Minibinder design against an Endozoicomonas polyketide cyclase

The target is a polyketide cyclase from Endozoicomonas, or possibly one domain of that protein.

Target sequence: MSSEISAQVIINLSLEQSWDKLKDYTLSPNYVPNLTHCEIHEGPSEGVGASRRVYQKNGQYLDETIIHWQEQQGFIMRLHKGDKVAPPFKEANFRYKIKAVGEQTELTTTMTYELGGGLFGKLMDRLLFRLIVKGMVKKIAGNLKSFYETGKSANPVMNSH

The binder is a 64-residue minibinder with this starting sequence: MTRDERRVERLRSIRRRARRLRRRMRRHPGRYSEEDHEVVEFLLNLVNTQLSELGADDDDDDDD

The site is a largely nonpolar helical stretch of the target, including Phe120, Met124, Leu128, Phe129, Ile132 and Met136, with Lys139 at one end. Loops carrying Pro33, Pro88 and Gly117 border it. The starting binder meets this surface mainly with its second helix. All structures and outcomes here are computed rather than measured, with effects on binding judged by how a model scores the interface.

1. V39L changes binder Val39, which lies in the second helix against target Pro88. The variant ranks about level with the starting design and is not kept. Leucine reaches further, adding target Leu115 and Met124, but binder Phe42, Leu46 and Thr49 lose contact with target Phe89, Met136 and Pro33, respectively. The first helix makes some new contacts, and the gains and losses may simply cancel.

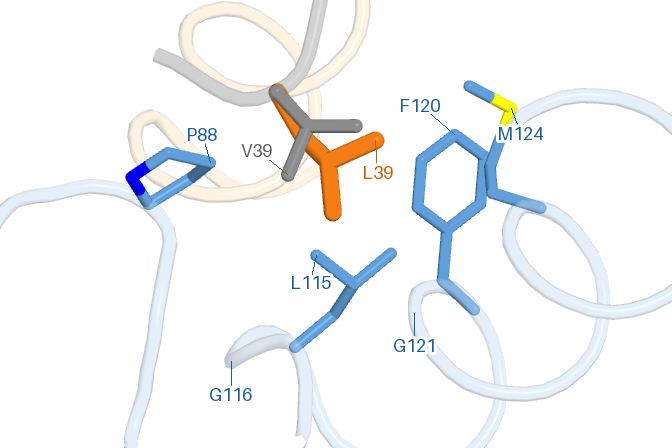
V39L near target Pro88, Leu115 and Met124, with the old side chain in gray, the new one in orange and target residues in blue. The close-ups each come from a single predicted structure, whose polar contacts are dashed; the text counts only contacts that most of the models share.

2. V40L lengthens the next binder residue, a valine that only grazes target Leu119. This variant ranks lower, so the starting design stands. The leucine merely brushes target Met124, while binder Leu46 and Thr49 both lose target Met136. Despite new contacts elsewhere, the extra bulk probably shifts the helix without finding useful packing of its own.

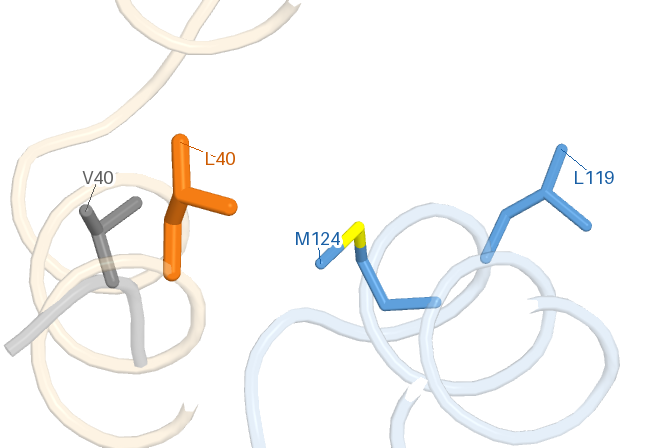
V40L with target Leu119 and Met124.

3. T49I replaces binder Thr49, which rests against target Pro33 and Met136 toward the far end of the second helix. The modelled interface improves, and the variant becomes the best design so far. Isoleucine keeps both partners and adds target Asn34. It is branched like threonine but has no hydroxyl, which likely suits a spot between a proline ring and a methionine.

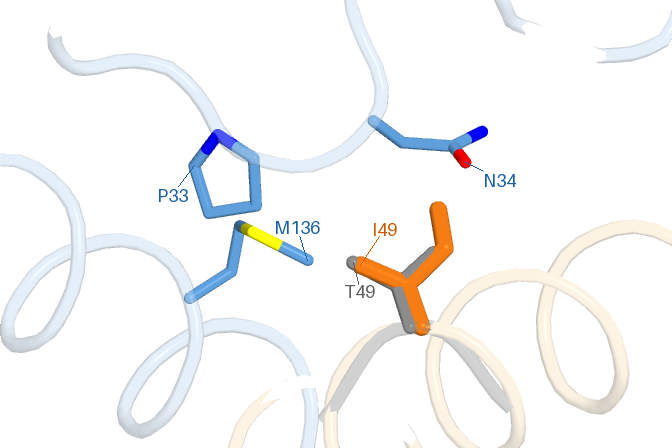
T49I with target Pro33, Asn34 and Met136.

4. E53K reverses the charge of binder Glu53, a second-helix residue lying against target Pro33 and Lys139. The variant is expected to be a much weaker binder than the T49I design and is dropped. Lysine keeps those contacts and even forms a hydrogen bond to the backbone of target Ala154. However, it puts a positive charge beside Lys139, and repulsion is a plausible cause of the decline. Binder Ile49 also loses target Pro33, and binder Leu21 loses target Met124.

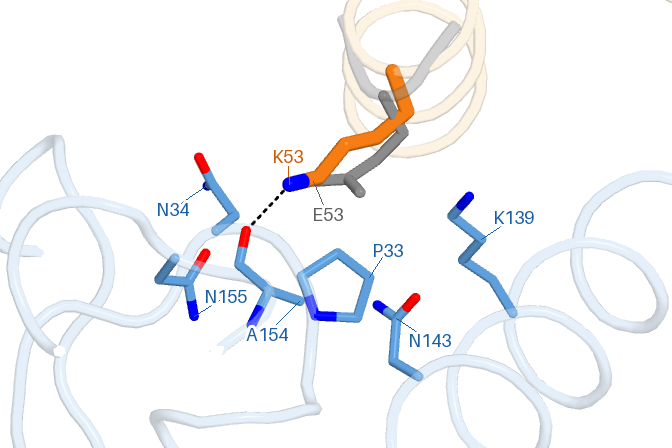
E53K with target Pro33, Lys139 and Ala154.

5. Q50G removes the side chain of binder Gln50, which hydrogen-bonds to the backbone of target Ile132 and sits against target Gly135. The modelled interface deteriorates sharply, and the substitution is discarded. Glycine makes no lasting contact with the target, and a new salt bridge between binder Glu53 and target Lys139 does not compensate. The lost hydrogen bond and packing probably matter, though glycine may also loosen the binder's helix.

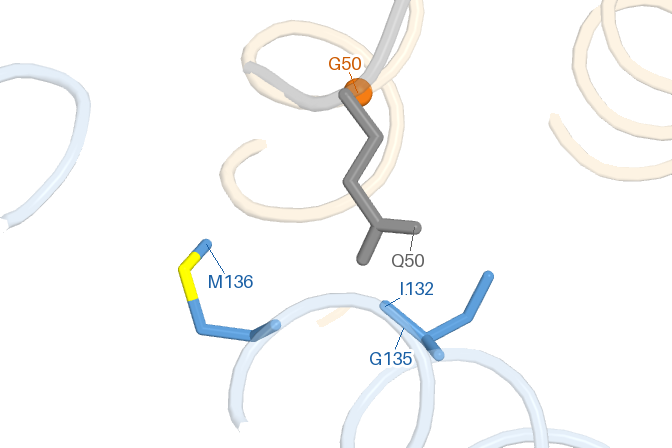
Q50G with target Ile132, Gly135 and Met136.

6. V39I returns to binder Val39, which in the T49I design touches target Pro88, Phe120, Met124 and Phe129. The variant is superior by the score and is carried forward with both substitutions. Isoleucine retains these partners and reaches target Leu115, while binder Glu35 settles against target Gly117. Leucine also reached Leu115 without a benefit, although in the starting design. Shape may explain the difference, since isoleucine adds a carbon while preserving valine's branch next to the backbone.

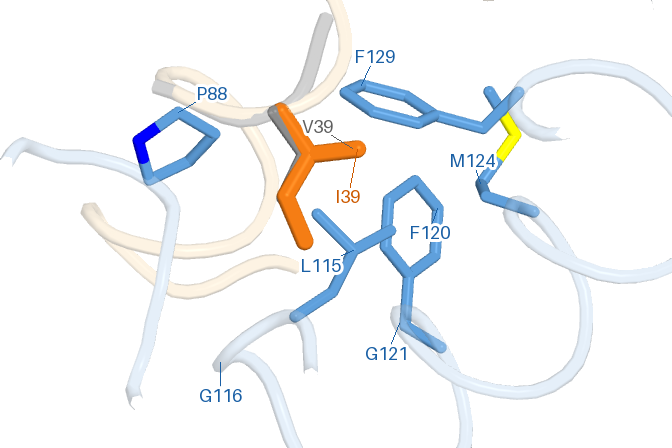
V39I with target Pro88, Leu115, Phe120, Met124 and Phe129.

7. R7W alters binder Arg7 in the first helix. This arginine was near the like-charged target Lys138 at the start, but has no consistent partner in the best design so far. The variant ranks higher, and R7W joins V39I/T49I. Tryptophan lies against target Leu131, and binder Arg10 now contacts that leucine too. The broad ring probably extends the nonpolar interface, and removing a positive charge near target lysines may also help.

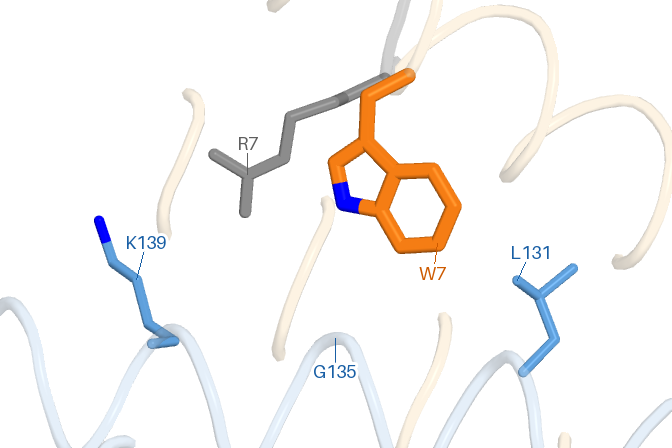
R7W with target Leu131, Gly135 and Lys139.

8. E38R swaps the charge of binder Glu38, which only skims target Pro87 and Pro88 from the second helix. The ranking is essentially unchanged, so R7W/V39I/T49I remains the best design so far. Arginine makes the same marginal contact. The prolines offer no charged partner, which may be why either sign is tolerated.

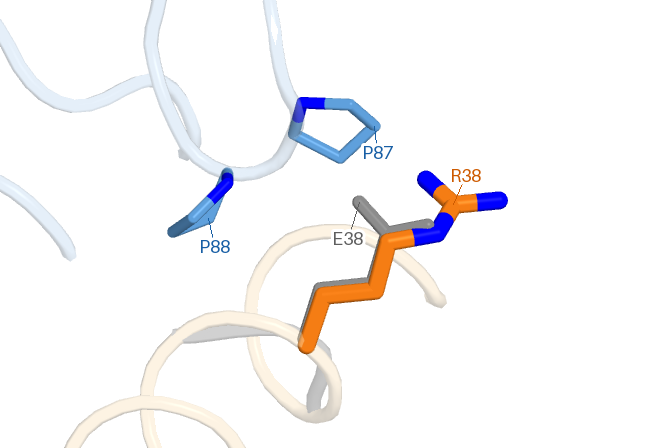
E38R with target Pro87 and Pro88.

9. N45E introduces a charge at binder Asn45, a second-helix residue in faint contact with target Gln56. The variant is neither superior nor inferior by the score and is not adopted. Glutamate stays just as loosely associated with Gln56. Elsewhere binder Arg3 comes near the like-charged target Lys138, with no evident cost. Position 45 appears too peripheral for this substitution to matter.

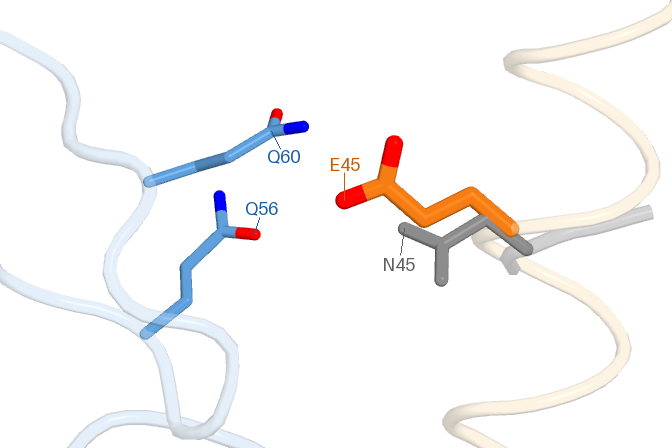
N45E with target Gln56 and Gln60.

10. E35D shortens binder Glu35, near the start of the second helix, where it lies against target Gly117 and hydrogen-bonds to its backbone. The modelled interface holds steady, and glutamate is retained. Aspartate loses the hydrogen bond and only brushes target Gly116 and Gly117. That bond seems to contribute little, perhaps because water can readily replace it at the rim of the site.

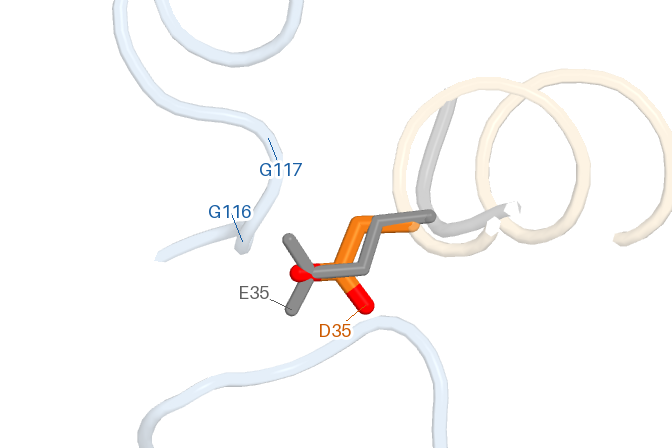
E35D with target Gly116 and Gly117.

11. I49E places an acid at binder Ile49, which contacts target Pro33, Asn34 and Met136. The result ranks worse, and isoleucine stays. Glutamate touches Asn34 and forms a hydrogen bond with it, but gives up Pro33 and Met136. Binder Gln50 also loses Met136, and binder Trp7 and Arg10 come away from target Leu131. The new polar bond apparently cannot repay the lost nonpolar packing.

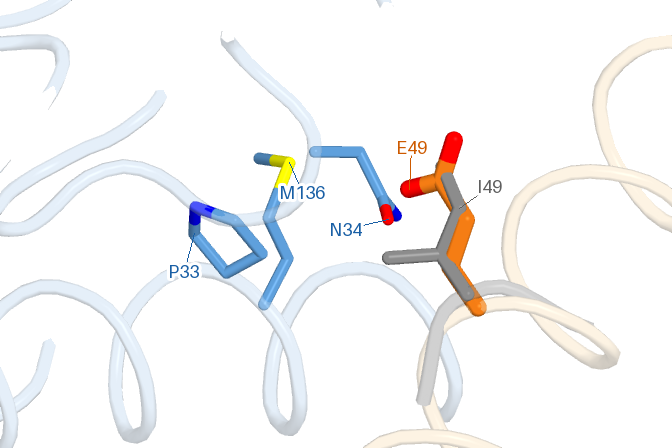
I49E with target Pro33, Asn34 and Met136.

12. I39F puts an aromatic ring at binder Ile39, which sits among target Pro88, Leu115, Phe120, Met124 and Phe129. This variant ranks far lower and is set aside. Phenylalanine picks up target Leu119 but loses Phe120 and Met124. Binder Met25 and Tyr32 also lose Phe120, and binder Glu35 loses its backbone hydrogen bond. New contacts elsewhere do not offset this. The ring is probably too large for the pocket and disturbs the packing around Phe120.

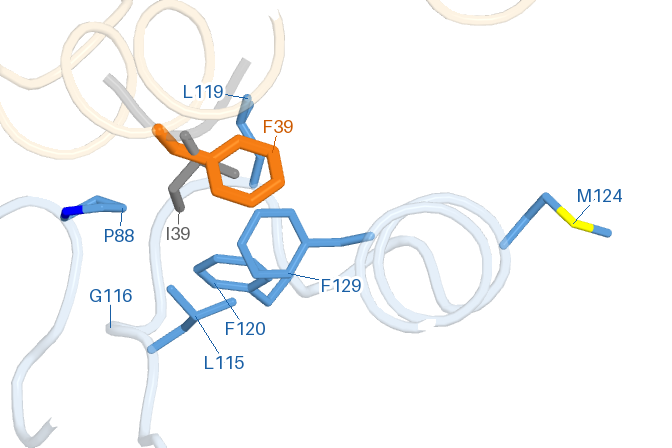
I39F with target Pro88, Leu115, Leu119, Phe120, Met124 and Phe129.

13. D36A trims binder Asp36, which lies against target Phe120 early in the second helix. Predicted binding is about the same, and the substitution is not taken up. Alanine still touches Phe120. This suggests that the contact needs only the part of the residue nearest the backbone, with little help from the carboxylate.

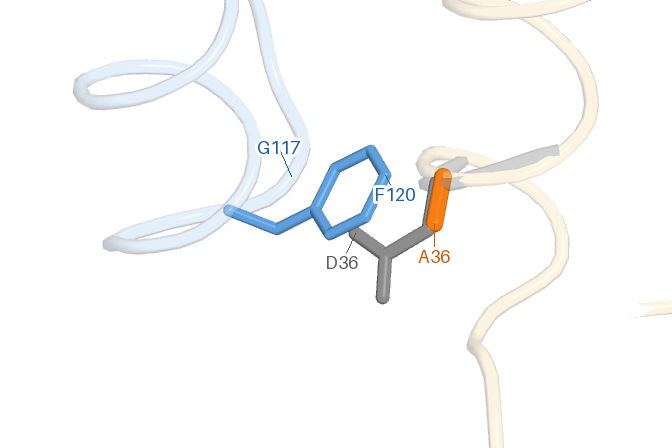
D36A with target Gly117 and Phe120.

14. D36K gives the same binder aspartate, next to target Phe120, a longer and positively charged replacement. The variant ranks alongside the best design so far, which keeps Asp36. Lysine also maintains the Phe120 contact. With acidic, small and basic residues performing alike, the tip of this side chain probably has little role in the interface.

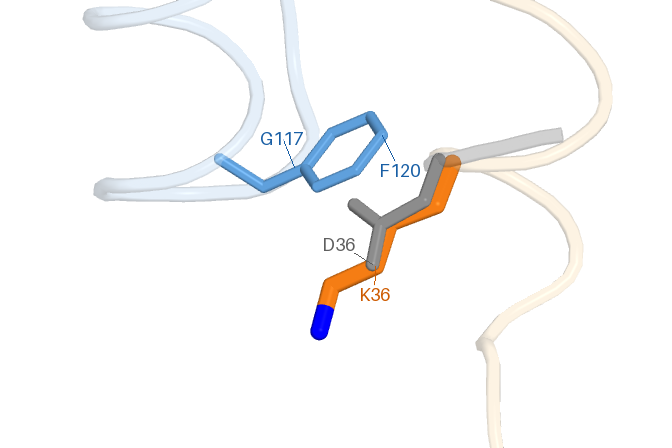
D36K with target Gly117 and Phe120.

15. Y32F removes the hydroxyl from binder Tyr32, which touches target Phe120 from the loop between the binder's helices. No clear change in rank follows, and tyrosine is kept. Phenylalanine meets Phe120 as well, so the ring that the two residues share likely supplies the contact.

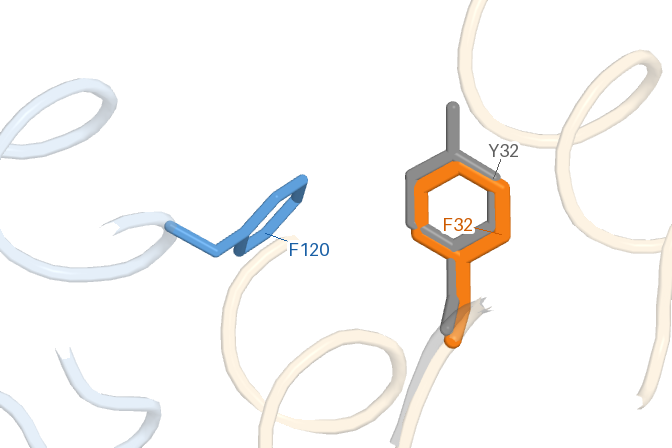
Y32F with target Phe120.

16. I49V takes a carbon from binder Ile49, the neighbor of target Pro33, Asn34 and Met136. By the score the variant is comparable, and it does not displace the best design so far. Valine preserves all these contacts. Because valine is close to threonine in size, the earlier gain at this position probably owes more to nonpolar character than to extra length.

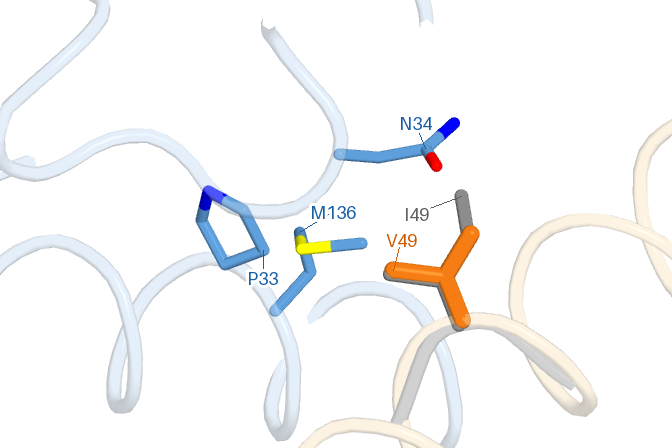
I49V with target Pro33, Asn34 and Met136.

17. E35Q neutralizes binder Glu35, whose side chain touches target Gly117 and bonds to its backbone. The variant is expected to bind about as well and is not carried forward. Glutamine stays against Gly117 without the hydrogen bond. Together with E35D, this suggests that neither the bond nor the negative charge is needed here.

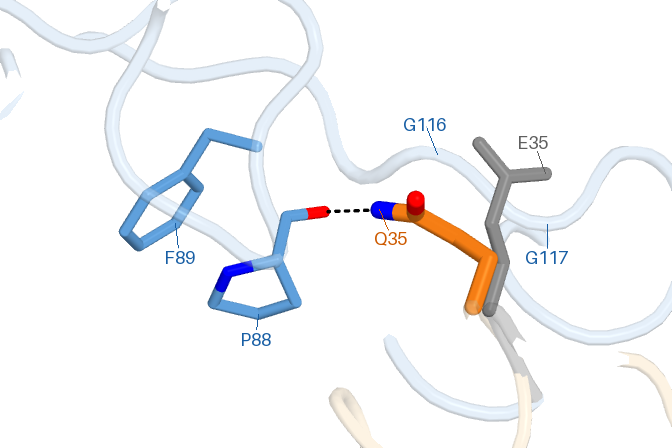
E35Q with target Pro88, Phe89, Gly116 and Gly117.

The best design overall is R7W/V39I/T49I. It ranks far higher than the starting design, and its interface is predicted with confidence.

Final sequence: MTRDERWVERLRSIRRRARRLRRRMRRHPGRYSEEDHEIVEFLLNLVNIQLSELGADDDDDDDD

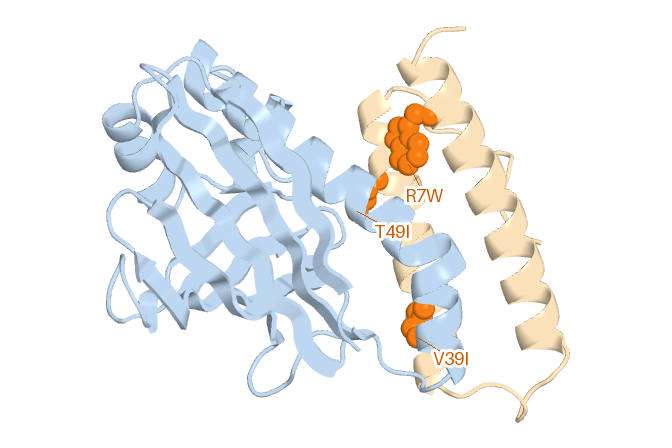
The whole final complex, with the target in pale blue, the binder in pale orange and the side chains that differ from the start as orange spheres.

For this target, the predictions favor a continuous, closely fitted nonpolar face. Binder position 39 does best with isoleucine, which fits among target Pro88, Leu115, Phe120, Met124 and Phe129. Position 49 favors a branched nonpolar residue, isoleucine or valine, against target Pro33 and Met136. Tryptophan at position 7 extends the interface to target Leu131. Binder Ile14, Phe42, Leu43, Leu46 and Val47 cover the patch around target Phe129 and Ile132, while binder Leu21 and Met25 meet target Phe120. These last positions were never varied, so their importance is inferred from contacts alone.

Among the binder's polar residues, the predictions favor keeping Gln50, with its hydrogen bond to the backbone of target Ile132, and Glu53, beside target Lys139. Binder positions 32, 35, 36, 38 and 45 tolerate the substitutions tried but gain nothing from them. The changes to avoid are phenylalanine at 39, glycine at 50 and lysine at 53, which carry the largest predicted penalties, followed by leucine at 40 and glutamate at 49.